Fitting a nanobody to a bacterial ABM domain

The site on this bacterial ABM domain-containing protein poses a mixed chemical problem. Methionines, prolines and aromatic rings lie among charged side chains, across helices, strands and loops. A binder has to cover nonpolar surface while leaving the polar groups either a partner or access to water. Every structure and binding outcome here comes from computation, and none has been measured.

The target sequence is: MNMTTLLYAEIRLKADMKDEFLDLVNSPEGFPITKSKPGFISAETAISTDESGQNTFHLWEKWEKMEDFENYMQDPNRNPECEFMQKWGSTMDGPPKMIFPELLDL

The starting binder, a nanobody of 122 residues, is: QVQLVESGGGVVQAGGSLRLSCAASGSNFRIITMAWYRQAPGNVRRLVAAILIINGFANYEDSVRGRFTISRDNAENTVSLQMNSLKPEDTAIYYCNVRYYNEDTPARLDSWGQGTQVTVSS

Structure prediction before any mutation:
């Protein structure tokens, strides 16, 4: 059974770390790896800023199935101890919110 | 349904340590994330630490970073929160949260533990 997996991630950013966060996302270890993985379909990204000036990164990703996303997260460049993940995590203000909503066809 | 069993709370003096544990049980489920929240009296429940189960990626609120460590035991479907250098402001009820899915359905679900009290005396 093929069930498209939809991921939504909401990542609050530390003050003055928006550019560093986006540079990491755009680096060869960032989205280029994500987009190269079997089962990747698409991603939409956005930044919002609240009344206090805090930036939040919003990400919608689609994968052919949950197993494809899970295999992607086991890439060596997604190992929590690797330099990329340490740098990327250091730009975040708190834990990311990460949910897998049901995809609707309306 | 996934059921959660929390343990490890208690009373400790400032500077001390506690380790919370949360074990998930049930049938036909696969865990996506596990997290710890806390709620002090008169406040909303706030996310403290979260871990992505498949690869172990974890992140923390700044107020606990460097003092608290979330860890997983995938074989036992258990997450732990090691809390070091405890401060009176860490006093709260701590709740385990699990986001999961049943392999037989597309539903994405979560479950909450009952809460465990942590009290840090000065």
């Amino acid at each position: 059974m093929n069930m498209t997996t939809l991921l939504y991630a909401e990542i609050r950013l530390k003050a003055d770390m928006k550019d560093e966060f986006l540079d990491l996302v755009n680096s060869p270890e960032g989205f280029p790896i994500t987009k190269s993985k079997p089962g990747f379909i698409s991603a939409e990204t956005a930044i919002s800023t609240d009344e206090s000036g805090q930036n939040t990164f919003h990400l919608w990703e689609k994968w052919e199935k949950m197993e494809d996303f899970e295999n992607y997260m086991q890439d060596p460049n997604r190992n929590p101890e690797c330099e990329f993940m340490q740098k990327w995590g250091s730009t975040m203000d708190g834990p990311p919110k990460m949910i897998f909503p049901e995809l609707l066809d309306l | 349904q996934v059921q959660l069993v929390e343990s490890g709370g208690g009373v400790v003096q400032a500077g001390g340590s506690l380790r919370l544990s949360c074990a998930a049980s049930g049938s036909n489920f696969r865990i996506i994330t596990m997290a710890w929240y806390r709620q002090a009296p008169g406040n909303v429940r706030r996310l403290v630490a979260a871990i992505l189960i498949i690869n172990g990626f974890a992140n923390y609120e700044d107020s606990v970073r460097g003092r608290f460590t979330i860890s997983r035991d995938n074989a036992e479907n258990t997450v732990s929160l090691q809390m070091n250098s405890l401060k009176p402001e860490d006093t709260a009820i701590y709740y385990c949260n699990v986001r999961y899915y049943n392999e037989d359905t597309p539903a994405r679900l979560d479950s909450w533990g009952q809460g465990t009290q942590v009290t840090v005396s000065s």

Numbering runs sequentially along each chain and follows no antibody scheme. The binder begins with all three binding loops, CDR1, CDR2 and CDR3, and part of its framework against the target. Each trial makes one or more substitutions in the template, meaning the best design so far, and is compared with it.

Trial 1 makes I54Y and N59T in CDR2, and for this binder the pair is predicted to hinder binding. Ile54 lies against the target's helical Glu70, Met73 and Gln74, while the larger tyrosine also reaches Phe69 and Phe100. Thr59 touches target Pro95 and Pro96 but lacks the asparagine's hydrogen bond to the Gly89 backbone. The binder shifts, and its Asn55 loses a hydrogen bond to the target's Met73 backbone. The new packing may not repay these losses, though neither substitution can be blamed alone.

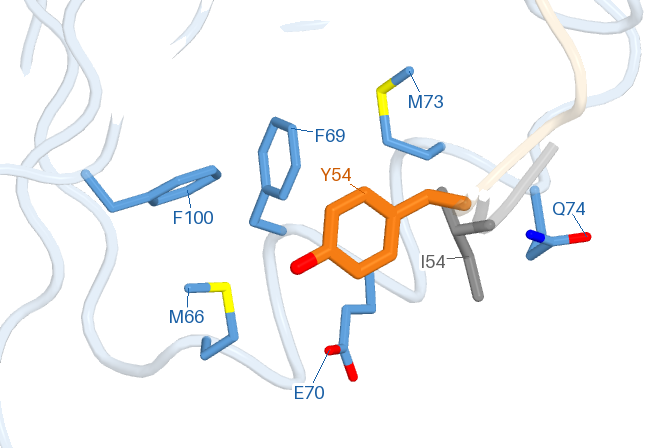
I54Y beside target Phe69, Glu70, Met73, Gln74 and Phe100, with the old side chain gray, the new one orange and target residues blue. These views use one predicted model apiece and draw its polar contacts as dashes; the discussion ignores those that don't recur across predictions.

Trial 2 is F57W, which on a first reading of the prediction seems to help binding greatly. In CDR2, Phe57 rests on target Met85. Tryptophan keeps that contact and extends to Pro80, Trp88 and Met92, so its larger ring system probably fills a nonpolar patch that phenylalanine only partly covers. Nearby, binder Asn55 gains contact with target Pro80, and binder Asn59 with Pro96. This variant becomes the template.

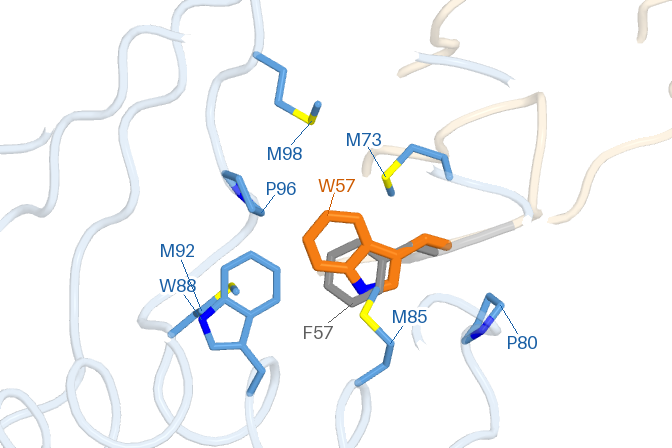
F57W among target Pro80, Met85, Trp88 and Met92.

In trial 3, the variant with I54V and R99H is modelled to engage the target about as strongly as the template does. Val54 still meets target Glu70 and Gln74 and also touches Met73. In CDR3, His99 keeps the arginine's contact with target Ile99 and adds packing and a backbone hydrogen bond at Phe100. However, hydrogen bonds from binder Tyr101 to target Glu70 and from binder Arg108 to target Thr5 disappear. Gains and losses may cancel, and the template stays.

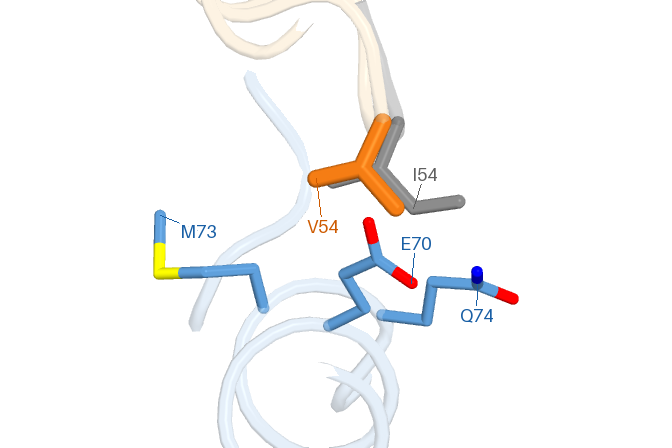
I54V beside target Glu70, Met73 and Gln74.

Trial 4 pairs L52I with I54V, and predicted affinity is roughly maintained. Leu52 in CDR2 sits against target Met73, and isoleucine adds Met98, while Val54 preserves the contacts with Glu70 and Gln74. These positions appear to tolerate modest changes of aliphatic shape. Neither substitution is adopted here.

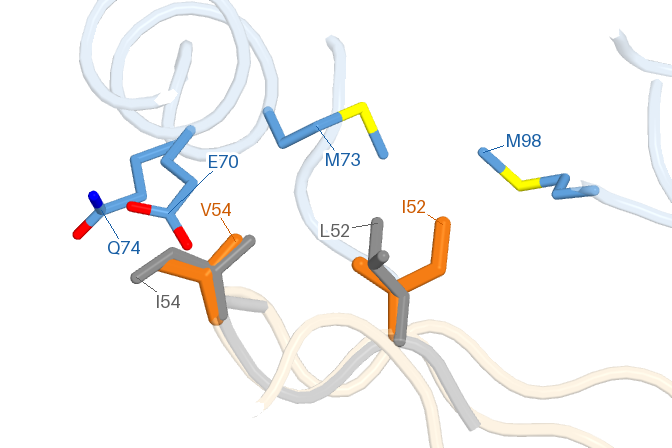
L52I and I54V with target Glu70, Met73, Gln74 and Met98.

Trial 5 combines G56I, Y101R and D104H, and it seems from the computation that this variant binds far less strongly than the template. Beforehand, binder Gly56 grazes target Pro80, Asp104 grazes Met1, and Tyr101 lies on Met66 while hydrogen bonding to Glu70. The variant cannot be placed reliably, so no new contacts explain the result. A branched side chain in place of glycine could strain CDR2, but that is conjecture. All three substitutions are dropped.

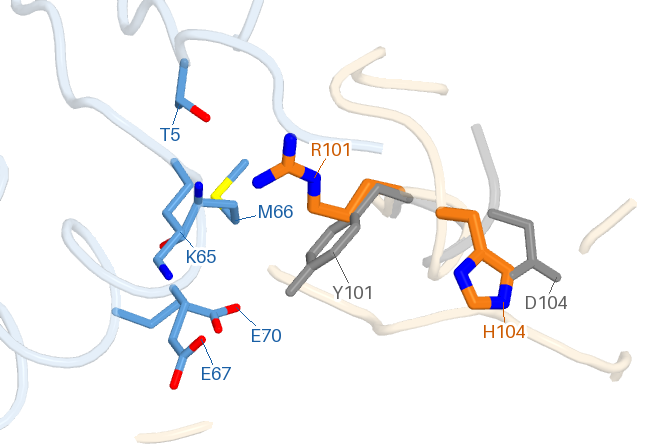
Y101R and D104H, laid onto the earlier design's pose, with target Thr5, Lys65, Met66, Glu67 and Glu70.

Trial 6 makes I32V, which for this binder is predicted to be binding-neutral. Both side chains at this CDR1 position touch target Met66 and Phe100, suggesting that isoleucine's extra carbon contributes little. The template keeps Ile32.

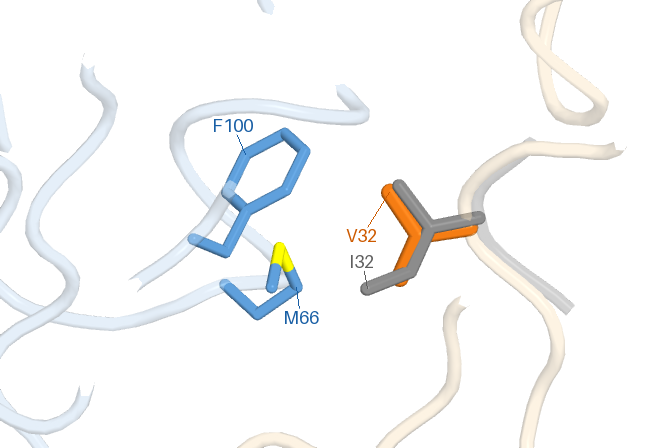
I32V beside target Met66 and Phe100.

Trial 7 is T105L, and at a glance the prediction seems neutral for binding. Thr105 in CDR3 only brushes target Met1, and leucine finds no lasting partner. A more hydrophobic side chain presumably earns nothing without a surface to cover. The template is unchanged.

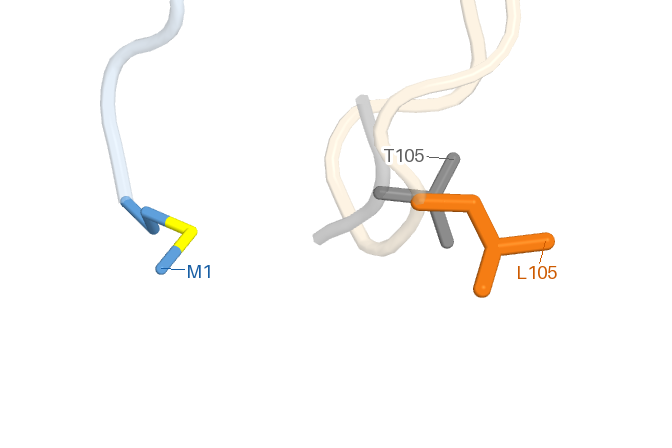
T105L shown with target Met1.

In trial 8, the variant with R99I and R108I is expected to engage the target more strongly than the template does. Binder Arg99 lies against target Ile99, which its replacement hardly reaches. Binder Arg108 hydrogen bonds to target Thr5 and touches Met66 and Phe100, whereas Ile108 retains only Phe100. The contacts therefore do not explain the gain. One possibility is that it is costly to strip water from charged arginines beside this nonpolar strand. Both substitutions enter the template.

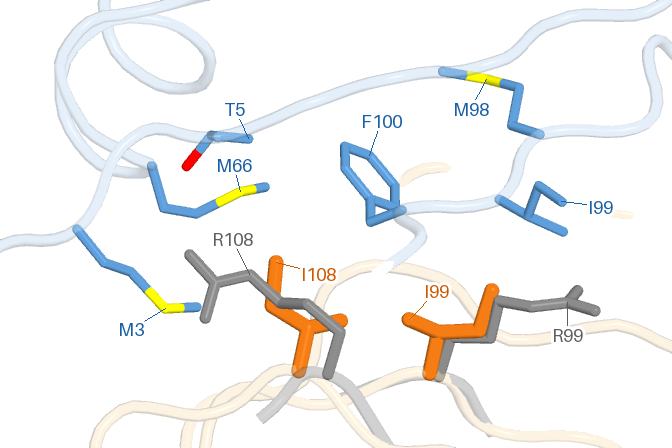
R99I and R108I with target Thr5, Met66, Met98, Ile99 and Phe100.

Trial 9 brings together R30H, I54W and I108L, and computed affinity falls sharply. In the template, Arg30 of CDR1 forms a salt bridge with target Glu70, Ile54 rests on Glu70 and Gln74, and Ile108 meets Phe100. No trustworthy arrangement emerges for the variant. Histidine, being shorter and mostly uncharged, may fail to hold the salt bridge, and tryptophan may crowd the helix. The template stands.

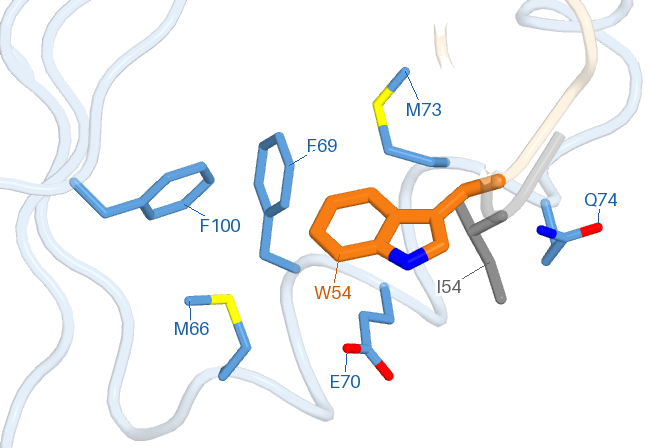
I54W with target Phe69, Glu70, Met73, Gln74 and Phe100.

Trial 10 makes R30N and P106F, and it seems that the modelled variant binds less strongly than the template. Asn30 gives up the salt bridge to target Glu70 and has no stable contact in its place. In CDR3, Phe106 touches target Met1 as proline does, while binder Tyr101 loses Met3. The missing charge pair is the likelier cause, although it is not tested alone. Neither substitution is kept.

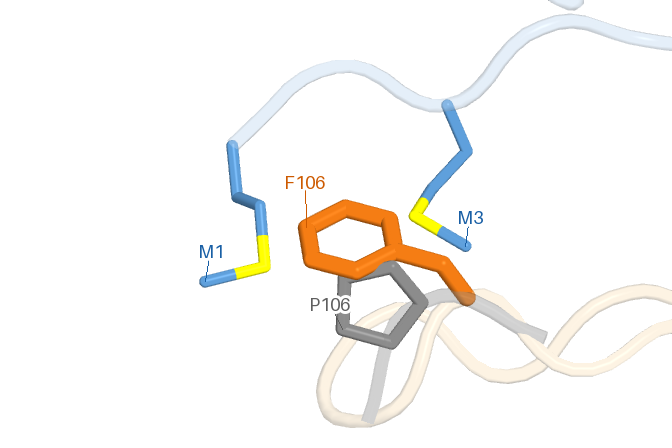
P106F near target Met1 and Met3.

Trial 11 combines I54V, I99Y and P106E, and for this binder the set is predicted to help binding. Val54 preserves contact with target Glu70 and Gln74. Tyr99 settles against target Ile99 and Phe100, which the binder's isoleucine only skims, and binder Ile108 gains Met66. Glu106 exchanges proline's packing on target Met1 for a glancing approach to the amino terminus. Better coverage of the strand is a plausible reason, but the credit belongs to the set, which becomes the template.

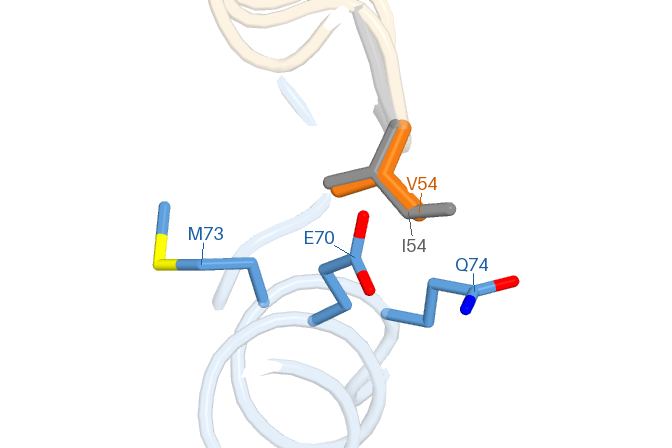
I54V shown with target Glu70, Met73 and Gln74.

Trial 12 makes Y99F, T105V and I108A, which on a quick reading seem neutral for predicted binding. Phe99 covers target Ile99 and Phe100 as tyrosine does, so the hydroxyl looks dispensable. Position 105 still has no steady partner. Ala108 keeps target Phe100 but loses Met66, while binder Ile32 picks up Glu70, perhaps in compensation. The template is retained.

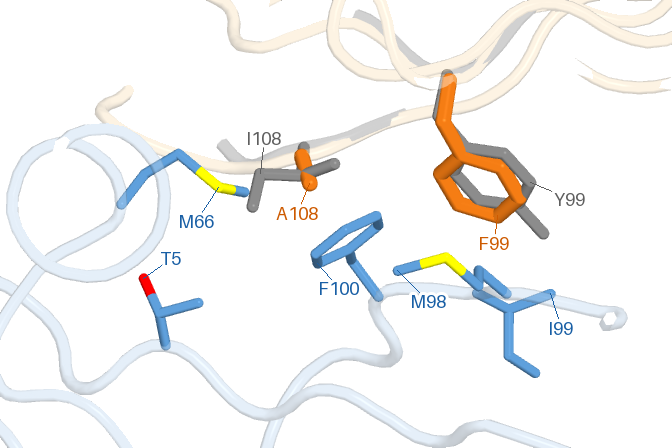
Y99F and I108A with target Met66, Met98, Ile99 and Phe100.

In trial 13, the variant with R30G, V54T and E106S is computed to engage the target far less strongly than the template does. Gly30 cannot form the salt bridge to target Glu70. Thr54 still touches Glu70 but replaces packing on Gln74 with a backbone hydrogen bond, and Ser106 remains as peripheral as glutamate. Loss of the charge pair is again a suspect, possibly compounded by a looser CDR1 and a more polar position 54. The variant is set aside.

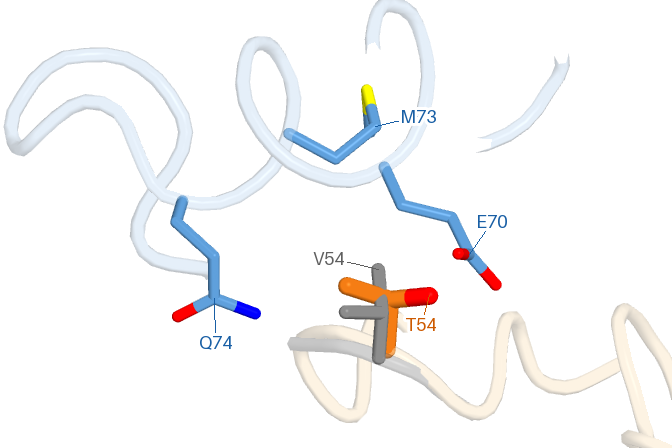
V54T beside target Glu70, Met73 and Gln74.

Trial 14 is I108V, and expected affinity is essentially maintained. Valine reaches target Met66 and Phe100 just as isoleucine does, so a smaller aliphatic group appears sufficient. Ile108 stays in the template.

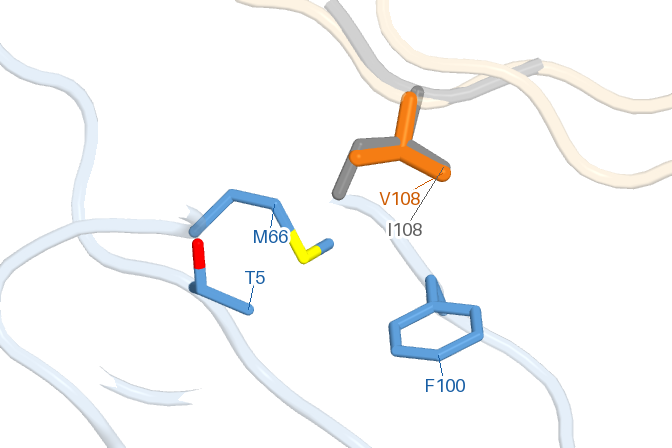
I108V with target Thr5, Met66 and Phe100.

Trial 15 pairs Y101A with E106G, and it seems from the prediction that the variant binds about as strongly as the template. Ala101 loses the tyrosine's contact with target Met66, while Gly106, like glutamate, merely skirts the amino terminus. A visible contact can apparently be worth little, perhaps here because binder Ile32 and Ile108 also cover Met66. The template does not change.

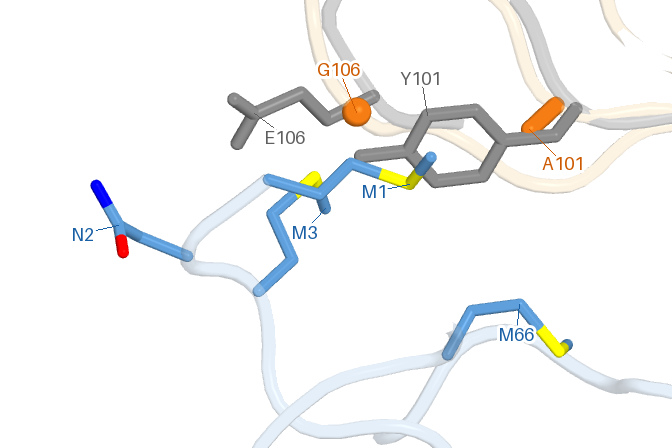
Y101A and E106G with target Met1, Asn2, Met3 and Met66.

Trial 16 makes R30N, V54T and N55I, and for this binder they are predicted to hinder binding severely. In the template, Arg30 pairs with target Glu70, Val54 lies on Glu70 and Gln74, and Asn55 hydrogen bonds to the backbone of Met73 and Arg78. The variant has no dependable placement, so its contacts are unknown. Asn30 lacks the charge and the Ile55 side chain cannot hydrogen bond, which suggests that polar anchors in both loops are lost together. None of these substitutions is kept.

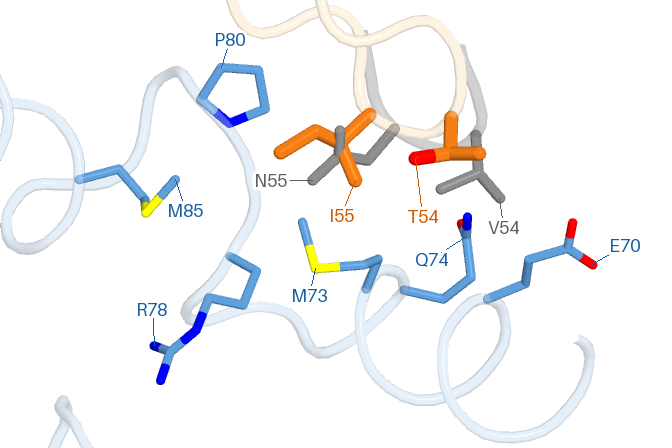
V54T and N55I with target Glu70, Met73, Gln74 and Arg78.

The best design overall is the template from trial 11, which carries I54V, F57W, R99Y, P106E and R108I and is predicted to bind far better than the start. Its sequence is: QVQLVESGGGVVQAGGSLRLSCAASGSNFRIITMAWYRQAPGNVRRLVAAILIVNGWANYEDSVRGRFTISRDNAENTVSLQMNSLKPEDTAIYYCNVYYYNEDTEAILDSWGQGTQVTVSS

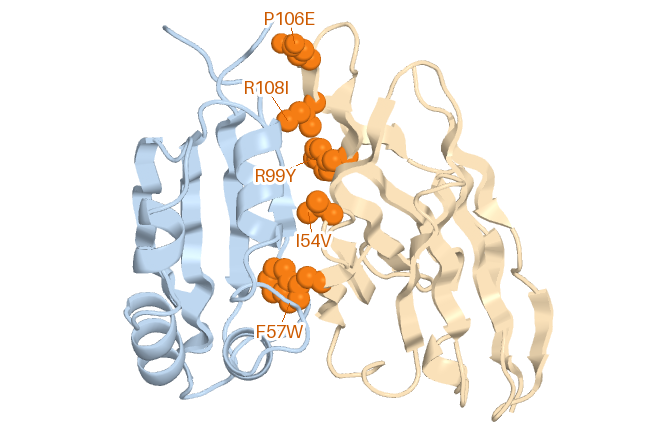
The whole final complex, with the target pale blue, the binder pale orange and side chains that differ from the start as orange spheres.

The predictions favor, most clearly, tryptophan at binder position 57, spread over target Pro80, Met85, Trp88 and Met92. They also favor keeping Arg30 opposite target Glu70, since every variant without it fares worse, although each carries other substitutions. In CDR2 they support valine or isoleucine at 54 against the helix and, more tentatively, Asn55 for its hydrogen bonds to the target backbone. Around target Met66, Ile99 and Phe100 they favor uncharged packing, with tyrosine or phenylalanine at binder position 99 and modest aliphatic side chains at 32 and 108.

Binder positions 105 and 106 appear permissive, and 101 can shrink to alanine in the best design. The changes to avoid, judging from combined substitutions, are removing the charge at 30, putting an aromatic ring or threonine at 54, and placing isoleucine at 55 or 56.